Researcher: The target is a DUF3194 domain-containing protein from Bacillaceae: MVDEQLIRYAAPELYQRMMETFSAFHIHPYEVQATLLKKESGYDVTIRFSSNFSQVVTAHFSYEQASHPDEEVNRFFENAANQCRSVLMAEYYKMIKP

The starting minibinder is: MSRIEEMREDLREAIKEGDEIAMYSMLSAFVNNGFSPEEKEQAKKIFIDIAKELGKEELLEKFKPLLQ

Structure prediction before any mutation:
């Protein structure tokens, strides 16, 4: 079994691209948990967010994409940030609705 | 700077701006996402202290589910 690793340390270029994208959506580093599993052909990336980190999005990127993030990587992070924002808004409105 | 101290300044700005989604986002991350009991209680205290400091005590009732 290959251990899950924090993307920040295992794939710093991916992490930087993620945080640039999430910052544009006003999502702070402590609001997400981003990890990866190293596979034969690349990384399985997992981003967890919202209450209890219960929301999960995943993607697979080649080692080349991890070192030189491309448009597929950008789109994944943008979609993840959008989903994160939407879920948090829904959670907030649920919390305050009697 | 620790993440709780980063959160303090971000939260102050959100409360000044009245950005309740941002307030929820930041506070719920500490309260609901497996941070230490110490960090969780610090985040709650920070929210309460800033709300009182800025005269926004109505937020304490609105956010009561996260503050207990």
């Amino acid at each position: 079994m290959v251990d899950e690793q924090l993307i920040r340390y295992a794939a710093p270029e991916l992490y930087q691209r993620m945080m640039e994208t999430f910052s544009a959506f006003h999502i702070h580093p402590y609001e997400v948990q981003a990890t990866l599993l190293k596979k034969e052909s690349g990384y399985d990336v997992t981003i967890r967010f919202s209450s209890n980190f219960s929301q999960v999005v995943t993607a697979h990127f080649s080692y080349e994409q991890a070192s030189h993030p491309d448009e597929e990587v950008n789109r994944f992070f943008e979609n993840a940030a959008n989903q994160c924002r939407s879920v948090l808004m829904a959670e907030y409105y649920k919390m305050i609705k009697p | 700077m620790s993440r709780i101290e980063e959160m303090r300044e971000d939260l102050r700005e959100a409360i000044k701006e009245g950005d309740e989604i941002a307030m929820y986002s930041m506070l719920s991350a500490f309260v609901n996402n497996g941070f230490s009991p110490e960090e969780k209680e610090q985040a709650k205290k920070i929210f309460i202290d800033i709300a009182k400091e800025l005269g926004k005590e109505e937020l304490l009732e609105k956010f009561k589910p996260l503050l207990q």

Modeller: All structures here are predicted, and the binding outcomes are computed from them rather than measured.

Researcher: Is S25A, in the binder's second helix, an improvement or a regression?

Modeller: A large predicted regression, so serine stays. Binder S25 hydrogen-bonds to target E31, but the alanine variant cannot be placed reliably on the target, leaving the cause uncertain.

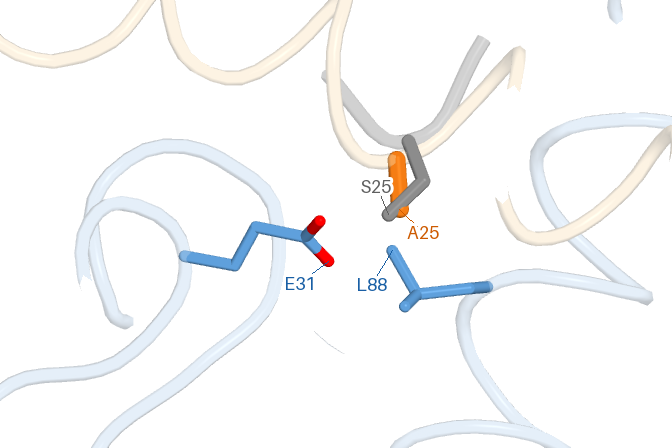
S25A beside target E31 and L88, with the old side chain gray, the new one orange and target residues blue. Dashes in these pictures mark polar contacts in a single prediction; the discussion ignores those that don't recur across predictions.

Researcher: Does I21V, in the same helix, help, hurt or make no difference?

Modeller: It is predicted to be neutral and is not kept. Isoleucine rests against target M89, Y92 and Y93, while the shorter valine meets R85 and M89. Binder D19 gains a salt bridge to target R85, so gains and losses may cancel.

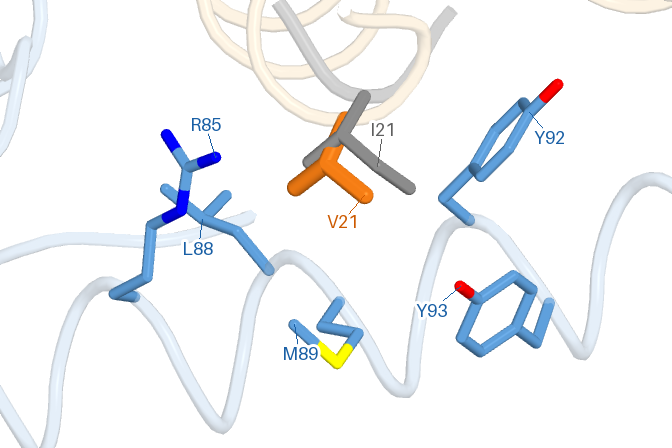
I21V with target R85, L88, M89, Y92 and Y93.

Researcher: Does R3E, in the first helix, give better affinity?

Modeller: Yes, better predicted affinity, making this the best design so far. Both side chains touch target Y30. Elsewhere, binder D19 forms a salt bridge with target R85, binder I21 trades target Y93 for R85, and binder S25 reaches target L88. The benefit of reversing the charge may therefore be indirect.

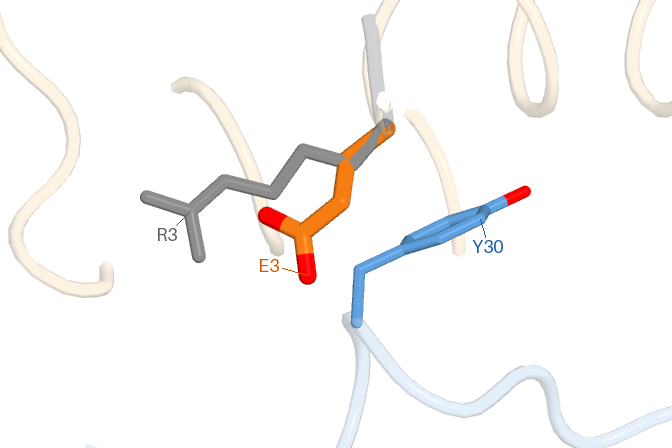
R3E beside target Y30.

Researcher: Would Y24N, in the second helix, change binding?

Modeller: Yes, it is predicted to bind far more weakly, so tyrosine stays. Binder Y24 lies against target L88, E91, Y92 and M95 and hydrogen-bonds to E91. With asparagine, no dependable binding arrangement emerges, probably because a small amide cannot cover that largely hydrophobic surface.

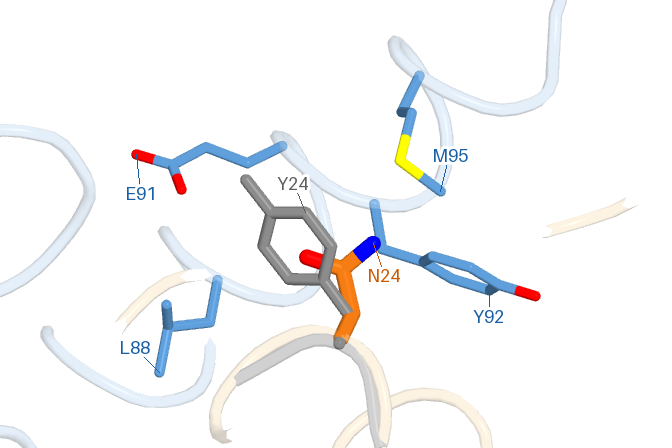
Y24N laid onto the earlier design's pose, with target L88, E91, Y92 and M95.

Researcher: Is D10G, in the first helix, an improvement or a regression?

Modeller: Neither; it is predicted to be on par, and aspartate stays. Binder D10 touches target H28 and hydrogen-bonds to Y30, whereas glycine only grazes H28. Binder A29 and F35 gain contact with target Y30 as binder M26 loses it, which may compensate.

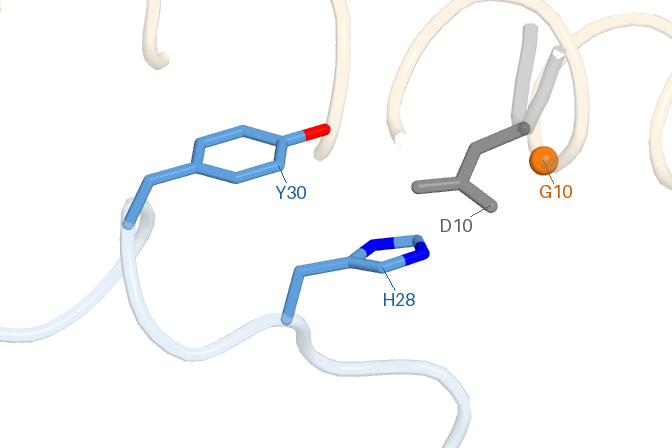
D10G with target H28 and Y30.

Researcher: How does F30Y, in the binder's second helix, rate?

Modeller: It hurts predicted binding badly and is dropped. Either ring meets the target's Y30, but binder D10 loses its hydrogen bond to that residue, and binder S25 loses target L88. The added hydroxyl may disturb the local fit.

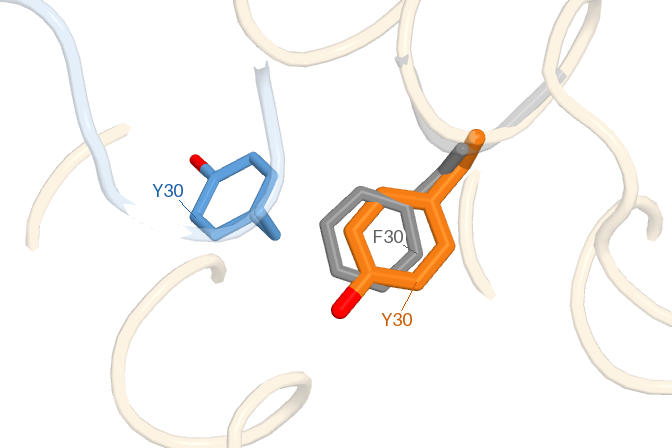
Binder substitution F30Y beside target Y30.

Researcher: With R3E in place, does I21V give better affinity?

Modeller: Yes, modelled affinity improves, and valine is carried forward. It keeps isoleucine's contacts with target R85 and M89 and exchanges Y92 for L88. The same substitution is neutral in the starting design, so its value appears to depend on the surrounding sequence.

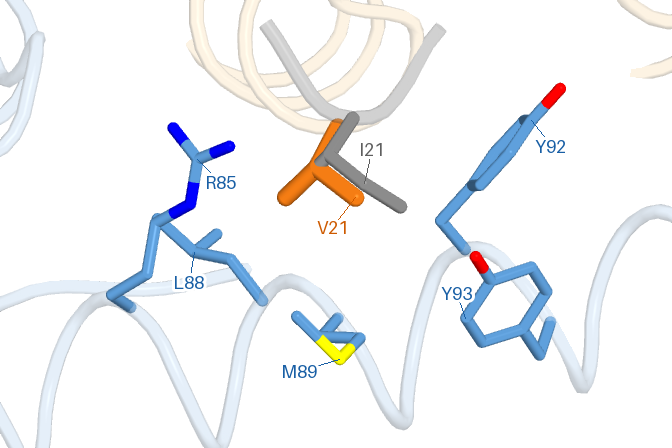
I21V among target R85, L88, M89, Y92 and Y93.

Researcher: Would E20W, in the second helix, bind any differently?

Modeller: Yes, far more weakly in the prediction, so glutamate stays. Tryptophan spreads over target M89, Y92 and Y93 but gives up glutamate's hydrogen bond to Y92. The bonds from binder D10 to target Y30 and binder N32 to target S51 also disappear, suggesting that its bulk shifts the binder.

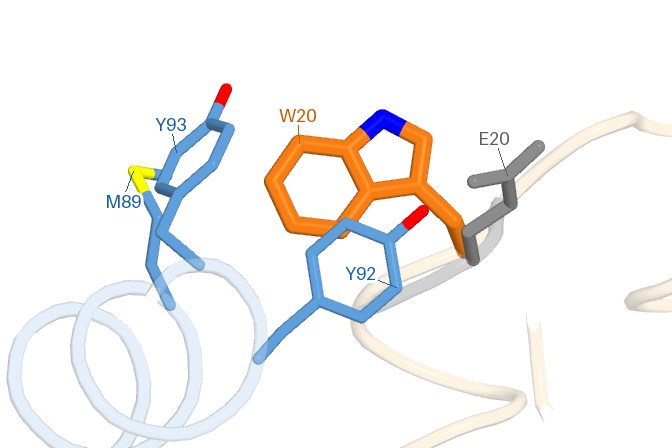
E20W with target M89, Y92 and Y93.

Researcher: Is E3I, in the first helix, a gain or a loss against the best design so far?

Modeller: Neither; predicted binding is similar, and glutamate remains. Isoleucine touches target Y30 as glutamate does, so a negative charge seems unnecessary here.

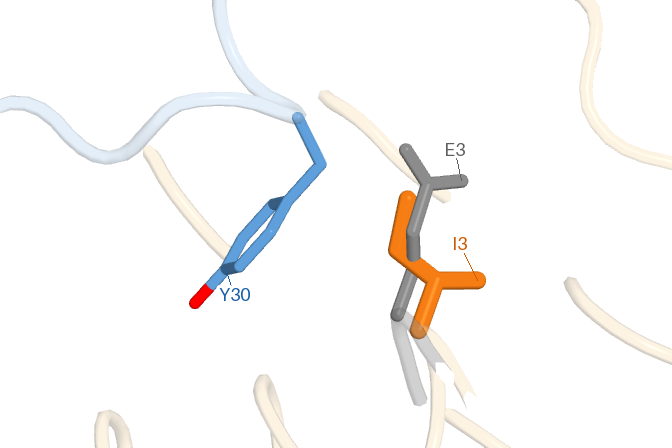
E3I beside target Y30.

Researcher: Does N33D, in the loop after the second helix, help or hurt?

Modeller: It hurts predicted binding and is not kept. Asparagine hydrogen-bonds to the target backbone at S50 and N52, while aspartate bonds at N52 and F53. An amide can both donate and accept hydrogen bonds, whereas a carboxylate only accepts, which may suit this target loop less well.

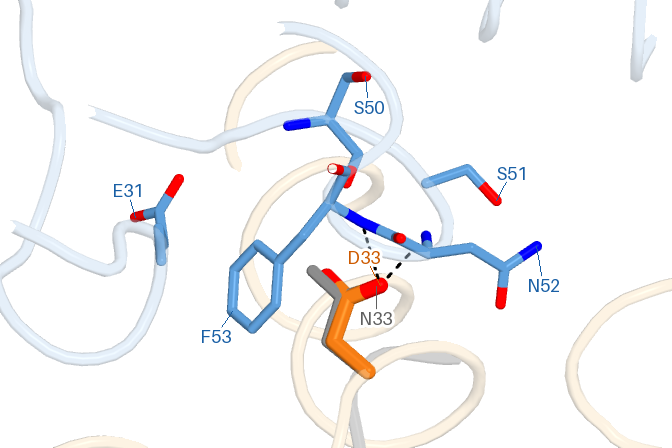
N33D with target E31, S50, S51, N52 and F53.

Researcher: Does S25F, in the second helix, improve affinity?

Modeller: No, predicted affinity is far poorer, so serine stays. Phenylalanine keeps contact with target L88 and adds R85, but loses the hydrogen bond to E31. Binder V21 loses both R85 and L88, suggesting that the ring crowds out its neighbour.

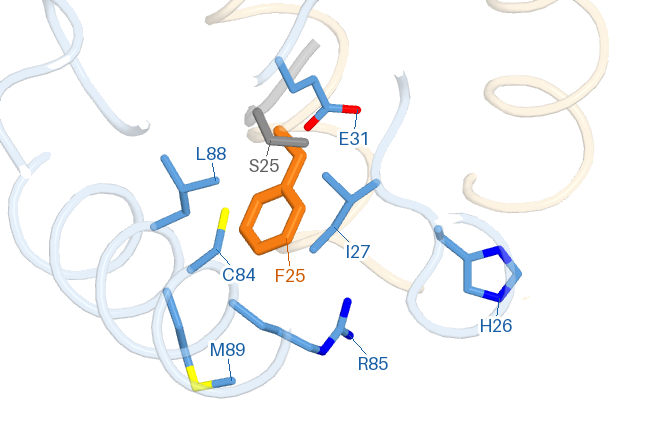
S25F with nearby target residues, including E31, R85, L88 and M89.

Researcher: Would A22D, also in the second helix, alter binding?

Modeller: Yes, it is predicted to bind more strongly and becomes the best design so far. Alanine only brushes target R85, whereas aspartate hydrogen-bonds to target H28, as binder D10 now does too. These bonds apparently outweigh the repulsion expected from nearby target E31.

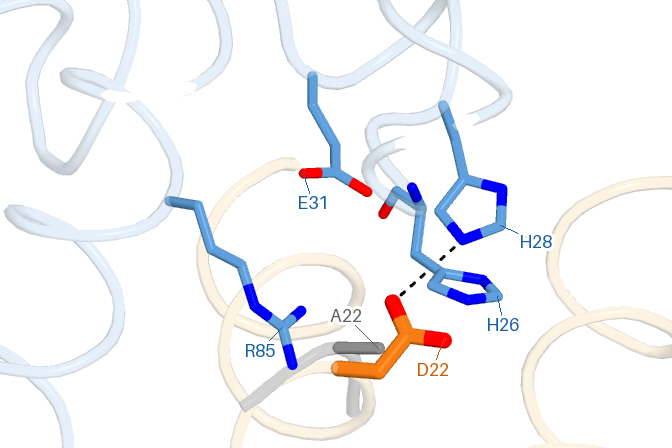
A22D with target H26, H28, E31 and R85.

Researcher: Is E20L, in that helix, an improvement or a regression?

Modeller: Neither; it is modelled as on par, and glutamate stays. Leucine loses the hydrogen bond to target Y92 but still lies against it, so nonpolar contact from a moderately sized side chain may suffice.

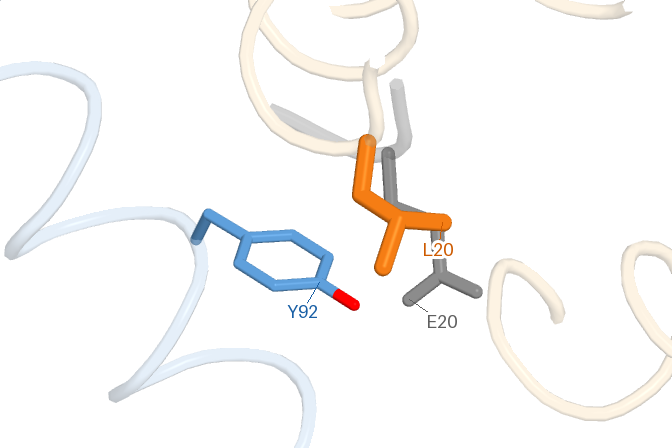
E20L beside target Y92.

Researcher: How does the loop substitution N33H rate?

Modeller: It greatly hurts predicted binding and is dropped. Asparagine here bonds to the target backbone at S50, N52 and F53. Histidine still touches F53 but keeps only the S50 bond, and binder N32 loses its bond to target S51. The ring probably cannot reproduce the amide's geometry.

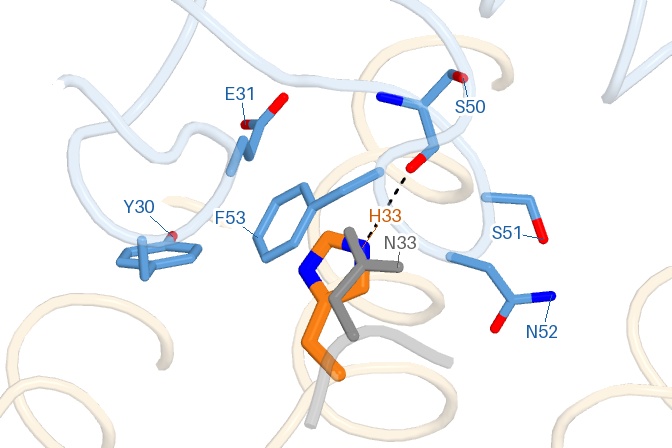
N33H with target Y30, E31, S50, S51, N52 and F53.

Researcher: Does S25G, in the second helix, give better affinity than the best design so far?

Modeller: Yes, computed affinity improves, and glycine is kept. Serine hydrogen-bonds to target E31 and rests against L88. Glycine scarcely reaches either, but binder D22 gains contact with target H26. The serine bond is thus dispensable in this design, and removing the side chain may allow a closer approach. A tight, partly polar site would also fit the poor results with alanine and phenylalanine, though those variants lack A22D.

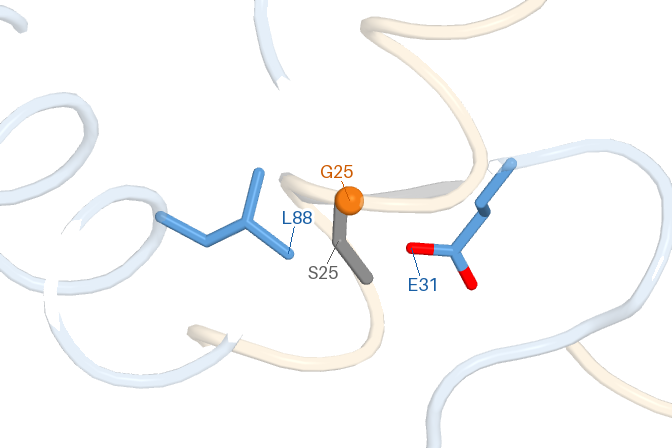
S25G with target E31 and L88.

Researcher: Would V21Y, in the same helix, bind any differently?

Modeller: Yes, more weakly by prediction, so valine stays. Tyrosine keeps target M89 but leaves R85 and L88 for Y92 and Y93, hydrogen-bonding to Y93. Binder D22 loses target H26, and binder N32 loses its bond to target S51, so the larger ring may cost more elsewhere than it gains locally.

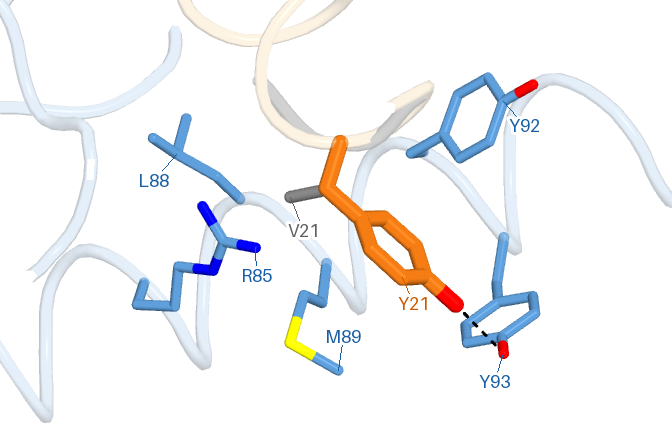
V21Y with target R85, L88, M89, Y92 and Y93.

Researcher: Which design is best overall?

Modeller: R3E+I21V+A22D+S25G, predicted to bind far better than the start, with a confidently modelled interface: MSEIEEMREDLREAIKEGDEVDMYGMLSAFVNNGFSPEEKEQAKKIFIDIAKELGKEELLEKFKPLLQ

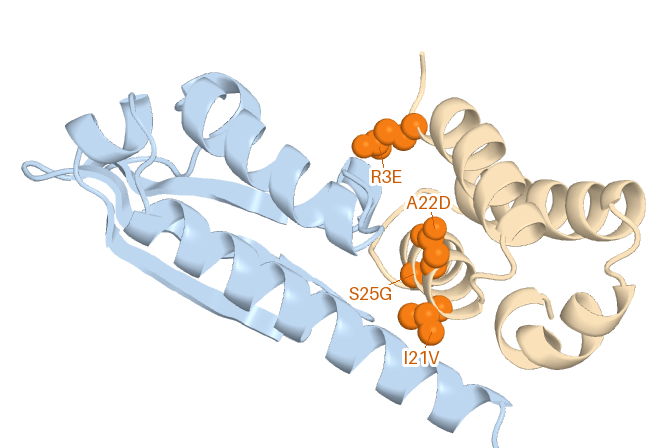
The final complex, with the target pale blue, the binder pale orange and side chains that differ from the start as orange spheres.

Researcher: What does this target want from a binder?

Modeller: Against the target's helical face from R85 to M95, the predictions favor aromatic Y24 and compact V21 on the binder, with glutamate or leucine at position 20. Binder D19 pairs with target R85, and binder F63, P65 and L66 cover target M95, though no trial tests them.

Around target H28 and Y30, they favor a hydrogen-bonding aspartate at binder position 22 and phenylalanine at 30. Binder position 3 takes glutamate or isoleucine, and position 10 tolerates glycine. With D22 present, glycine is preferred to serine at 25. The target backbone from S50 to F53 is best matched by the amide of binder N33.

The predictions disfavor bulky rings at binder positions 20, 21 and 25, asparagine at 24, alanine at 25, tyrosine at 30, and aspartate or histidine at 33. Overall, they favor side chains that fit their own site while preserving contacts elsewhere.